A lone tyrosine stands out at this site, set in an acidic helix with loops running alongside. It belongs to the target, a KOW domain-containing protein from a Poribacteria bacterium, and the binder is a nanobody. All structures and binding effects here are computed, not measured, and may be mistaken.

Target sequence: MTEQSRLSIGDEVLIITGADDENTGVLVGSNEDTVNERMLYTVKIENRLWVGPANRVFSTGTTAEDARELLREYEAKQSDELLVQQAQREEEERRLTEAEDVEEAEPTEE

Starting nanobody: QVQLVESGGGLVQAEGSLRLSCLVSGDISGSYLLGWYRQAPGKQREFVARIFSSGRIRYADSVRGRFTISKDNSKKTLYLQMGSLQPEDTAVYYCRLLTHYSYWGQGTQVTVSS

Predicted structure:
Amino acid sequence: MTEQSRLSIGDEVLIITGADDENTGVLVGSNEDTVNERMLYTVKIENRLWVGPANRVFSTGTTAEDARELLREYEAKQSDELLVQQAQREEEERRLTEAEDVEEAEPTEE
Amino acid sequence: QVQLVESGGGLVQAEGSLRLSCLVSGDISGSYLLGWYRQAPGKQREFVARIFSSGRIRYADSVRGRFTISKDNSKKTLYLQMGSLQPEDTAVYYCRLLTHYSYWGQGTQVTVSS
């Protein structure tokens, strides 16, 4: 009944590897991907390793159908957050430009 | 550590109504799925309704138009309003939270008599 809130090294996991492709393996590692600001998991599948984003890795109690639905929600939310961040940067840049224009736009000695 | 506690089940006559509640304790943030599933005796557990963190809602065809899922984020509670209940709706109803991990409640019995 009670489960950890996160996956642990050694857990058997479901991995969504493609649109119609999924695998089961053992979680053997995790890394922070600082370039893309996300966690990566390393999963052993038989005699090979798969490395990918954490949002594609689920406990084995999760069906592939449910995992794909949640992955789609995850990806949609990430896209929305990126757009919001871009809009916030553009608004802040606009405010800074307006402040600079007020301070320097009308020199009194011309 | 997330816990799910269902309540609101019971015995009701056909065509009656019940409202199930699921209290979600613990911190849930980011993308998630909250939903209701049910299991009748001798059958596999089946999907009933789900609501995503985005607010998107889905229903099983067998309950569309009769059941309504909703959530109250301030009370951390998921609801299932069940109307026009029939004997075929008799089952143990389970609350579920899916993140990277699947959490299930203990279940609450709903029995619909003819």

Residues are numbered sequentially along each chain, not by an antibody scheme. Every substitution is made in the binder, and each variant is compared with the working design, the best one so far.

Q: What happens when His100, in CDR3, changes to Asn?

A: The substitution is predicted to be helpful, and it enters the working design. The starting nanobody has no reliable placement on the target. Asn100 now hydrogen bonds to the backbone of the target's Ala54 and Val57, while its own backbone pairs with that of the target's Ser59. A small amide can both donate and accept hydrogen bonds, which probably suits this exposed main chain.

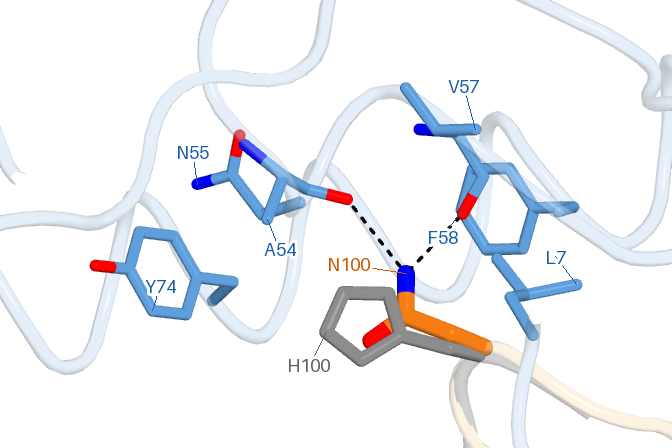
His100 to Asn near the target's Ala54, Val57 and Phe58, with the old side chain gray, the new one orange and target residues blue. Here and below, any dashes link polar atoms that lie close in one sampled model; some don't hold up in repeat predictions, and the text doesn't count them.

Q: What about Leu98 to Trp with Tyr103 to Arg, both in CDR3?

A: This pair is predicted to be very harmful and is dropped. Leu98 rests against the target's Thr62, Asp66 and Leu70, and Tyr103 lies against the target's Ser5, hydrogen bonding to its backbone. The variant has no dependable pose. Tryptophan may be too bulky, but either substitution could be responsible.

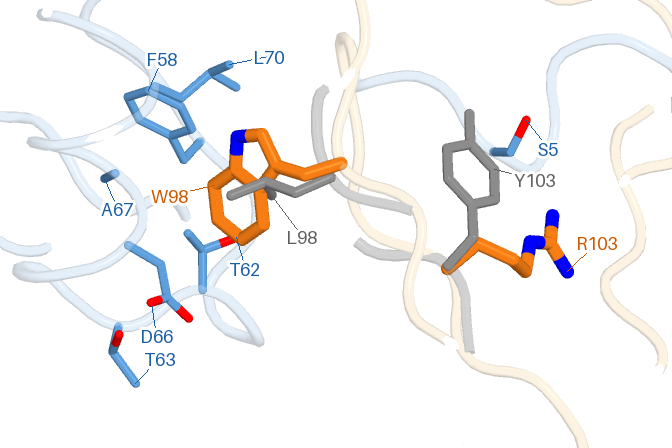
Leu98 to Trp and Tyr103 to Arg, overlaid on the earlier pose near the target's Ser5, Thr62, Asp66 and Leu70.

Q: Suppose Arg50 in CDR2 goes to Gly, and Thr99 in CDR3 to Glu?

A: The variant is set aside, as the combination is predicted to be very harmful. Arg50 forms salt bridges with the target's Asp66 and Glu69, while Thr99 only grazes the target's Phe58 and Leu70. Afterwards the binding position is uncertain. Removing a positive charge and adding a negative one could both count against a binder facing an acidic helix.

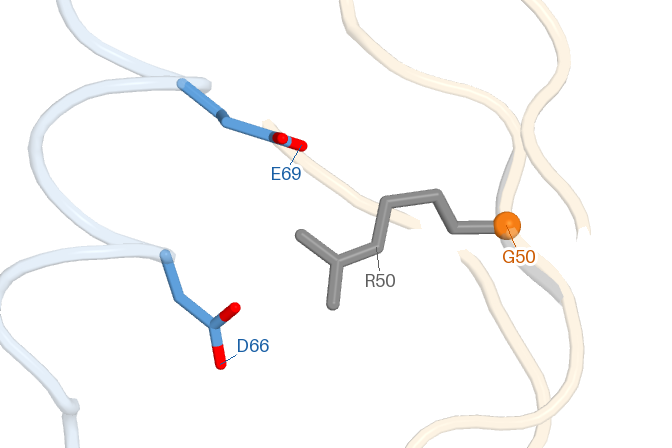
Arg50 to Gly, overlaid on the earlier pose beside the target's Asp66 and Glu69.

Q: How does Tyr32 to Ile in CDR1 fare alongside Ser102 to Thr in CDR3?

A: Together they are predicted to be harmful, and neither is kept. Tyr32 brushes the target's Leu70, and Ser102 brushes the target's Ser59 and Thr62. The variant cannot be placed with confidence, a result that such faint contacts do not explain.

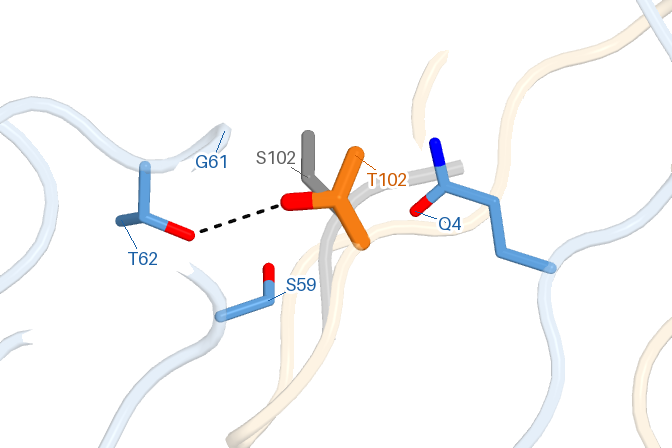
Ser102 to Thr near the target's Ser59, Gly61 and Thr62.

Q: What does Leu33 to Met do in CDR1?

A: It is predicted to be helpful, so Met33 joins the working design. Both side chains make only glancing contact with the target's Leu70, leaving no clear reason for the gain. Perhaps the flexible, unbranched methionine fits more easily among its neighbours.

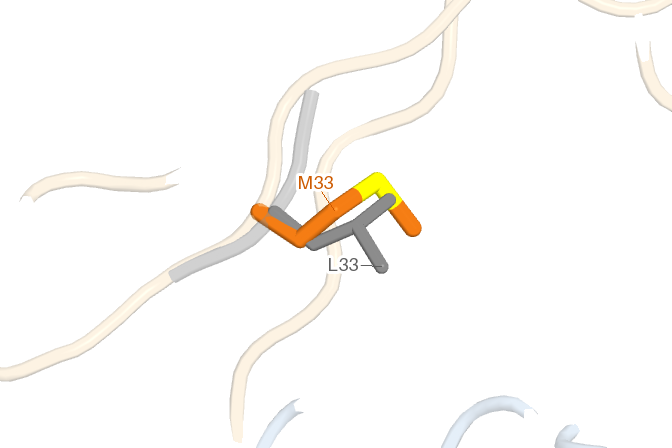
Leu33 to Met, with no target residue close enough to be drawn.

Q: And Thr99 to Asn with Tyr103 to Ala, both in CDR3?

A: These are predicted to be harmful, and the working design stays as it is. In that design, Thr99 lightly touches the target's Phe58 and Leu70, and Tyr103 the target's Gln4 and Arg6. No reliable pose emerges for the variant. The two residues might help shape the loop, but their contacts say little.

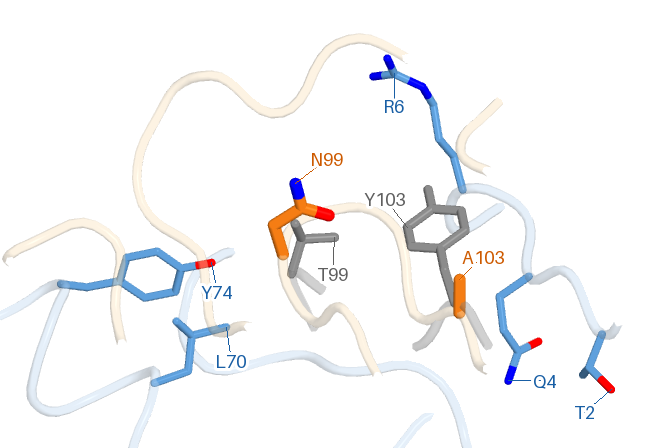
Tyr103 to Ala and Thr99 to Asn near the target's Gln4, Arg6, Leu70 and Tyr74.

Q: What follows from Arg56 to Asn in CDR2 and Asn100 to Tyr in CDR3?

A: The pair is predicted to be very harmful and goes no further. Arg56 has a salt bridge with the target's Glu73, and Asn100 has its hydrogen bonds to the backbone of the target's Ala54, Val57 and Ser59. The variant lacks a trustworthy placement. Tyrosine, like the original histidine, may be a poor fit where a small amide sits, though the lost charge could matter as much.

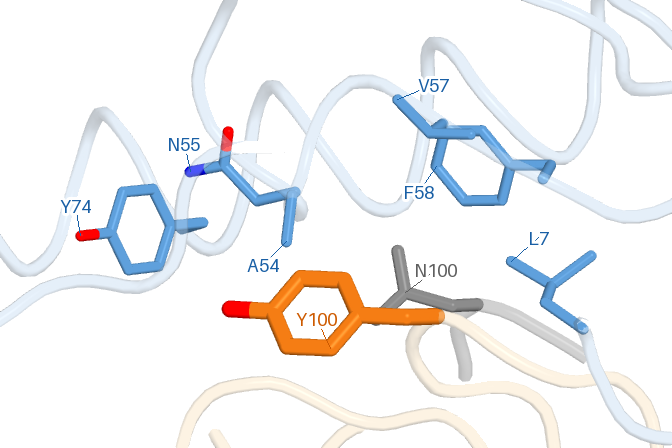
Asn100 to Tyr near the target's Ala54, Val57, Phe58 and Tyr74.

Q: What if Met33, in CDR1, changes to Tyr?

A: On its own, this substitution is predicted to be very harmful, so methionine stays. Met33 just reaches the target's Leu70, whereas with Tyr33 the binder has no settled pose. Since leucine and methionine both allow one, the position probably has room for an aliphatic chain but not a broad, rigid ring.

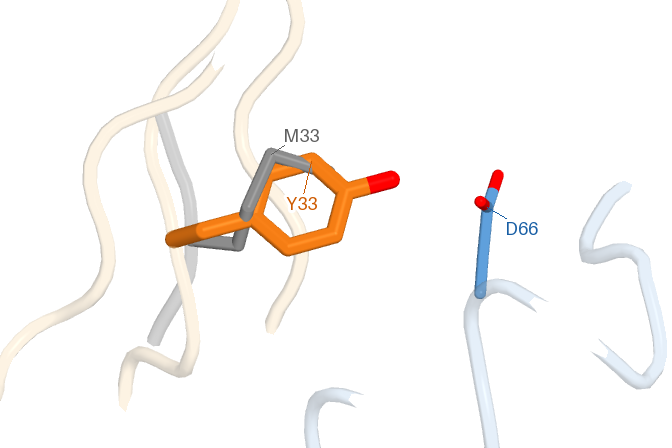
Met33 to Tyr, overlaid on the earlier pose near the target's Asp66.

Q: How do Tyr101 to Val and Ser102 to Ile play out in CDR3?

A: They are predicted to be helpful, and both carry forward. Tyr101 lies against the target's Arg6 and Ser59, while Val101 nestles against the target's Gln4, Arg6 and Leu7. Ser102 offers a backbone hydrogen bond to the target's Ser59, while Ile102 packs against the target's Gly61 and Thr62. The binder's Trp104 also gains contact with the target's Met1. Branched hydrophobic side chains may fit these loops more closely, though neither can be credited alone.

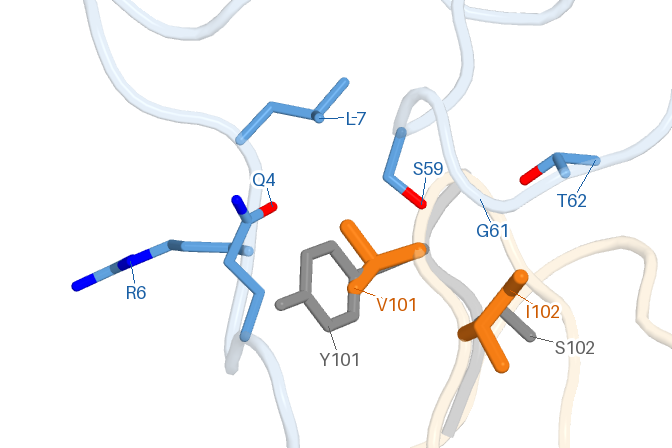
Tyr101 to Val and Ser102 to Ile among the target's Gln4, Arg6, Leu7, Ser59, Gly61 and Thr62.

Q: What comes of Ser31 to Val in CDR1 with Phe52 to Asp in CDR2?

A: This variant is not adopted, because the change is predicted to be harmful. Val31 keeps serine's contacts with the target's Glu73 and Tyr74 and adds the target's Leu70. Phe52 lies against the target's Glu69 and Glu73, but Asp52 puts a negative charge close to Glu73. That repulsion plausibly outweighs new contacts from the binder's Met33 and Ser53. The binder's Trp104 also loses touch with the target's Met1.

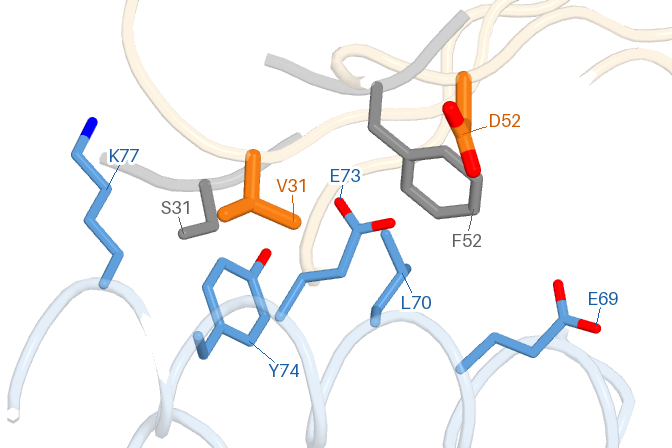
Ser31 to Val and Phe52 to Asp beside the target's Glu69, Leu70, Glu73 and Tyr74.

Q: What is the effect of Leu98 to Arg in CDR3?

A: Arginine here is predicted to be very harmful, and leucine is retained. The packing of Leu98 against the target's Thr62, Asp66 and Leu70 gives way to an uncertain pose. A nearby aspartate might seem to invite a positive charge, but this spot appears to call for a compact nonpolar group.

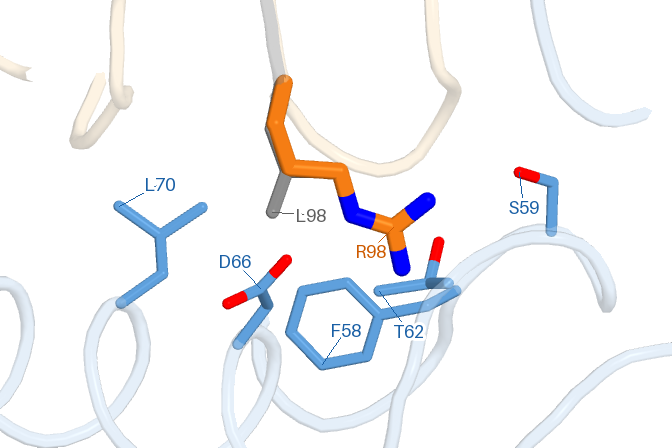
Leu98 to Arg, overlaid on the earlier pose near the target's Thr62, Asp66 and Leu70.

Q: How about Tyr32 to Glu in CDR1?

A: It is predicted to be very harmful, so Tyr32 remains. Either residue merely skims the target's Leu70, but the binder's Val101 loses contact with the target's Gln4, and its Trp104 with the target's Met1. Those small shifts hardly explain so large an effect. The ring may support the binder's loops, which would also fit the earlier Ile32 variant, and an acidic target may repel glutamate.

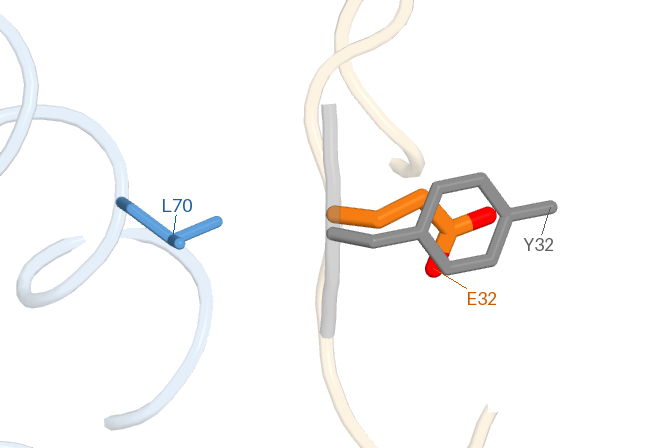
Tyr32 to Glu near the target's Leu70.

Q: What happens with Ser31 to Pro in CDR1 and Phe52 to Leu in CDR2?

A: The two are predicted to be helpful and pass into the working design. Pro31 extends serine's contacts with the target's Glu73 and Tyr74 to include Lys77. Leu52 keeps phenylalanine's contact with the target's Glu73 but not Glu69. Elsewhere, the binder's Arg58 gains a salt bridge with the target's Glu65 as its Arg50 loses one with Asp66, and its Val101 trades the target's Gln4 for Ser59. Proline may stiffen CDR1, and leucine covers the helix without adding charge, but their shares cannot be separated.

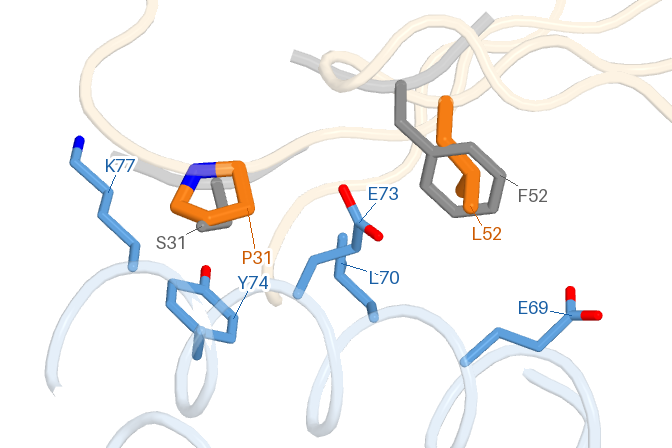
Ser31 to Pro and Phe52 to Leu beside the target's Glu69, Glu73, Tyr74 and Lys77.

Q: Suppose Arg58 in CDR2 goes to Leu, and Ile102 in CDR3 to Leu?

A: This combination is predicted to be harmful and is left behind. Arg58 pairs with the target's Glu65 and Glu69, whereas Leu58 makes no lasting contact. Leu102 keeps the backbone hydrogen bond that Ile102 makes here to the target's Ser59, and still touches Gly61, but loses Thr62. The binder's Val101 also leaves the target's Ser59. A new salt bridge from the binder's Arg56 to the target's Glu69 apparently does not make up the difference.

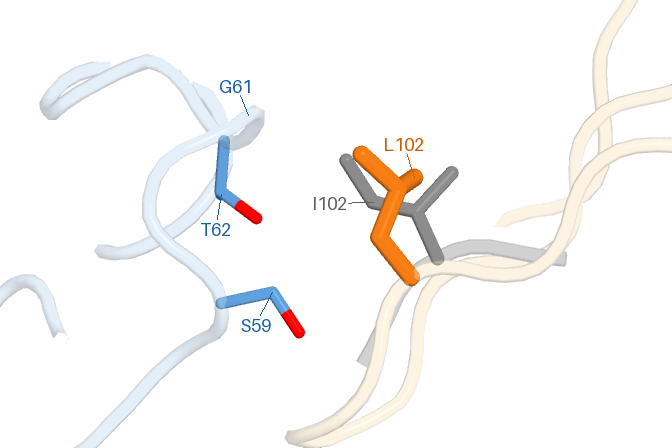
Ile102 to Leu beside the target's Ser59, Gly61 and Thr62.

Q: What does Leu98 to Ser do in CDR3?

A: Serine is predicted to be harmful and is not kept. Where leucine fills the space by the target's Thr62, Asp66 and Leu70, serine only grazes Leu70. The binder's Met33 gains contact with that same leucine, but its Val101 and Ile102 lose the target's Ser59 and Thr62, respectively. Taken with the tryptophan and arginine variants, this suggests a need for a medium-sized hydrophobic side chain.

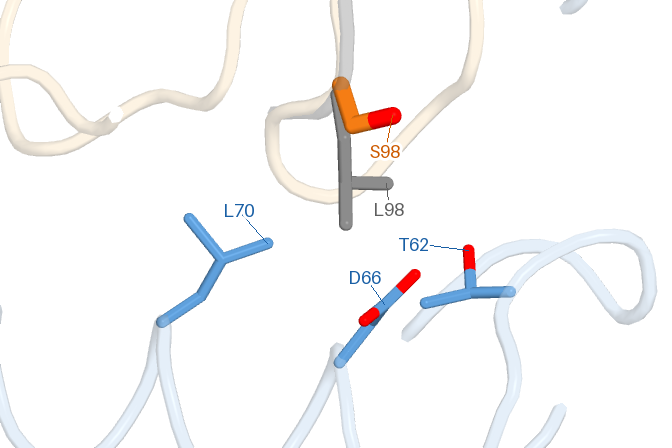
Leu98 to Ser near the target's Thr62, Asp66 and Leu70.

Q: And Arg96 to Asn with Val101 to Ile, both in CDR3?

A: The pair is predicted to be harmful, leaving the working design unchanged. Arg96 forms a salt bridge with the target's Asp66, while Asn96 has no consistent partner. Val101 touches the target's Ser5, Arg6, Leu7 and Ser59, and Ile101 keeps only the first two. The binder's Arg50 picks up the target's Asp66, and at the target's Glu69 the binder's Arg56 and Leu52 arrive as its Arg58 departs. Lost charge, poorer packing or both could explain the result.

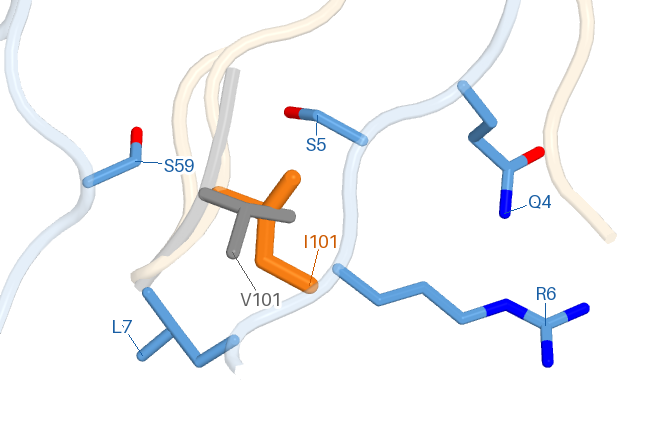
Val101 to Ile near the target's Ser5, Arg6, Leu7 and Ser59.

The best design overall carries Ser31 to Pro, Leu33 to Met, Phe52 to Leu, His100 to Asn, Tyr101 to Val and Ser102 to Ile. It is predicted to be far better than the start, with moderate confidence in its modelled interface.

Final nanobody: QVQLVESGGGLVQAEGSLRLSCLVSGDISGPYMLGWYRQAPGKQREFVARILSSGRIRYADSVRGRFTISKDNSKKTLYLQMGSLQPEDTAVYYCRLLTNVIYWGQGTQVTVSS

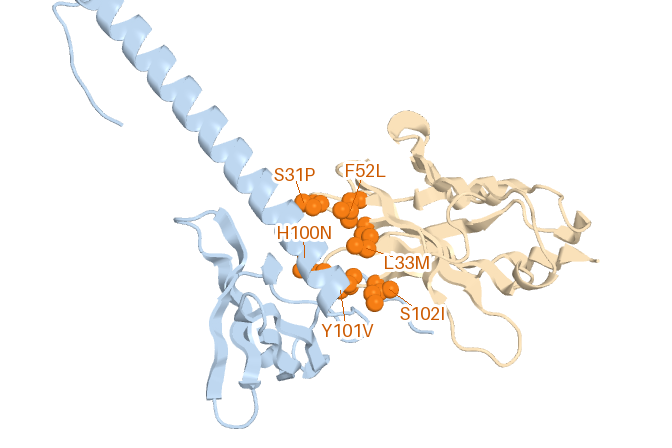
The final complex, with the target pale blue, the binder pale orange and side chains that differ from the start as orange spheres.

What does this target want from a binder? Along its acidic helix, the predictions favor positive charge: the binder's Arg50, Arg56, Arg58 and Arg96 meet the target's Glu65, Asp66, Glu69 and Glu73, and the binder's Ser54 adds a hydrogen bond to Glu73. They also favor modest nonpolar side chains there, with the binder's Leu98 against the target's Thr62, Asp66 and Leu70, supported by its Pro31, Met33 and Leu52.

At the target's loops, they favor a small amide at binder position 100, bonding to the backbone of the target's Ala54 and Val57 and to its Tyr74. The binder's branched Val101 and Ile102 pack alongside, and its Tyr103 bonds to the backbone of the target's Ser5.

They disfavor a ring at binder position 33, a charged or tiny residue at 98, and replacing Tyr32 despite its slight contact. Every variant that removes an interface arginine or adds an acidic residue is also predicted to be harmful, though most of those carry a second substitution.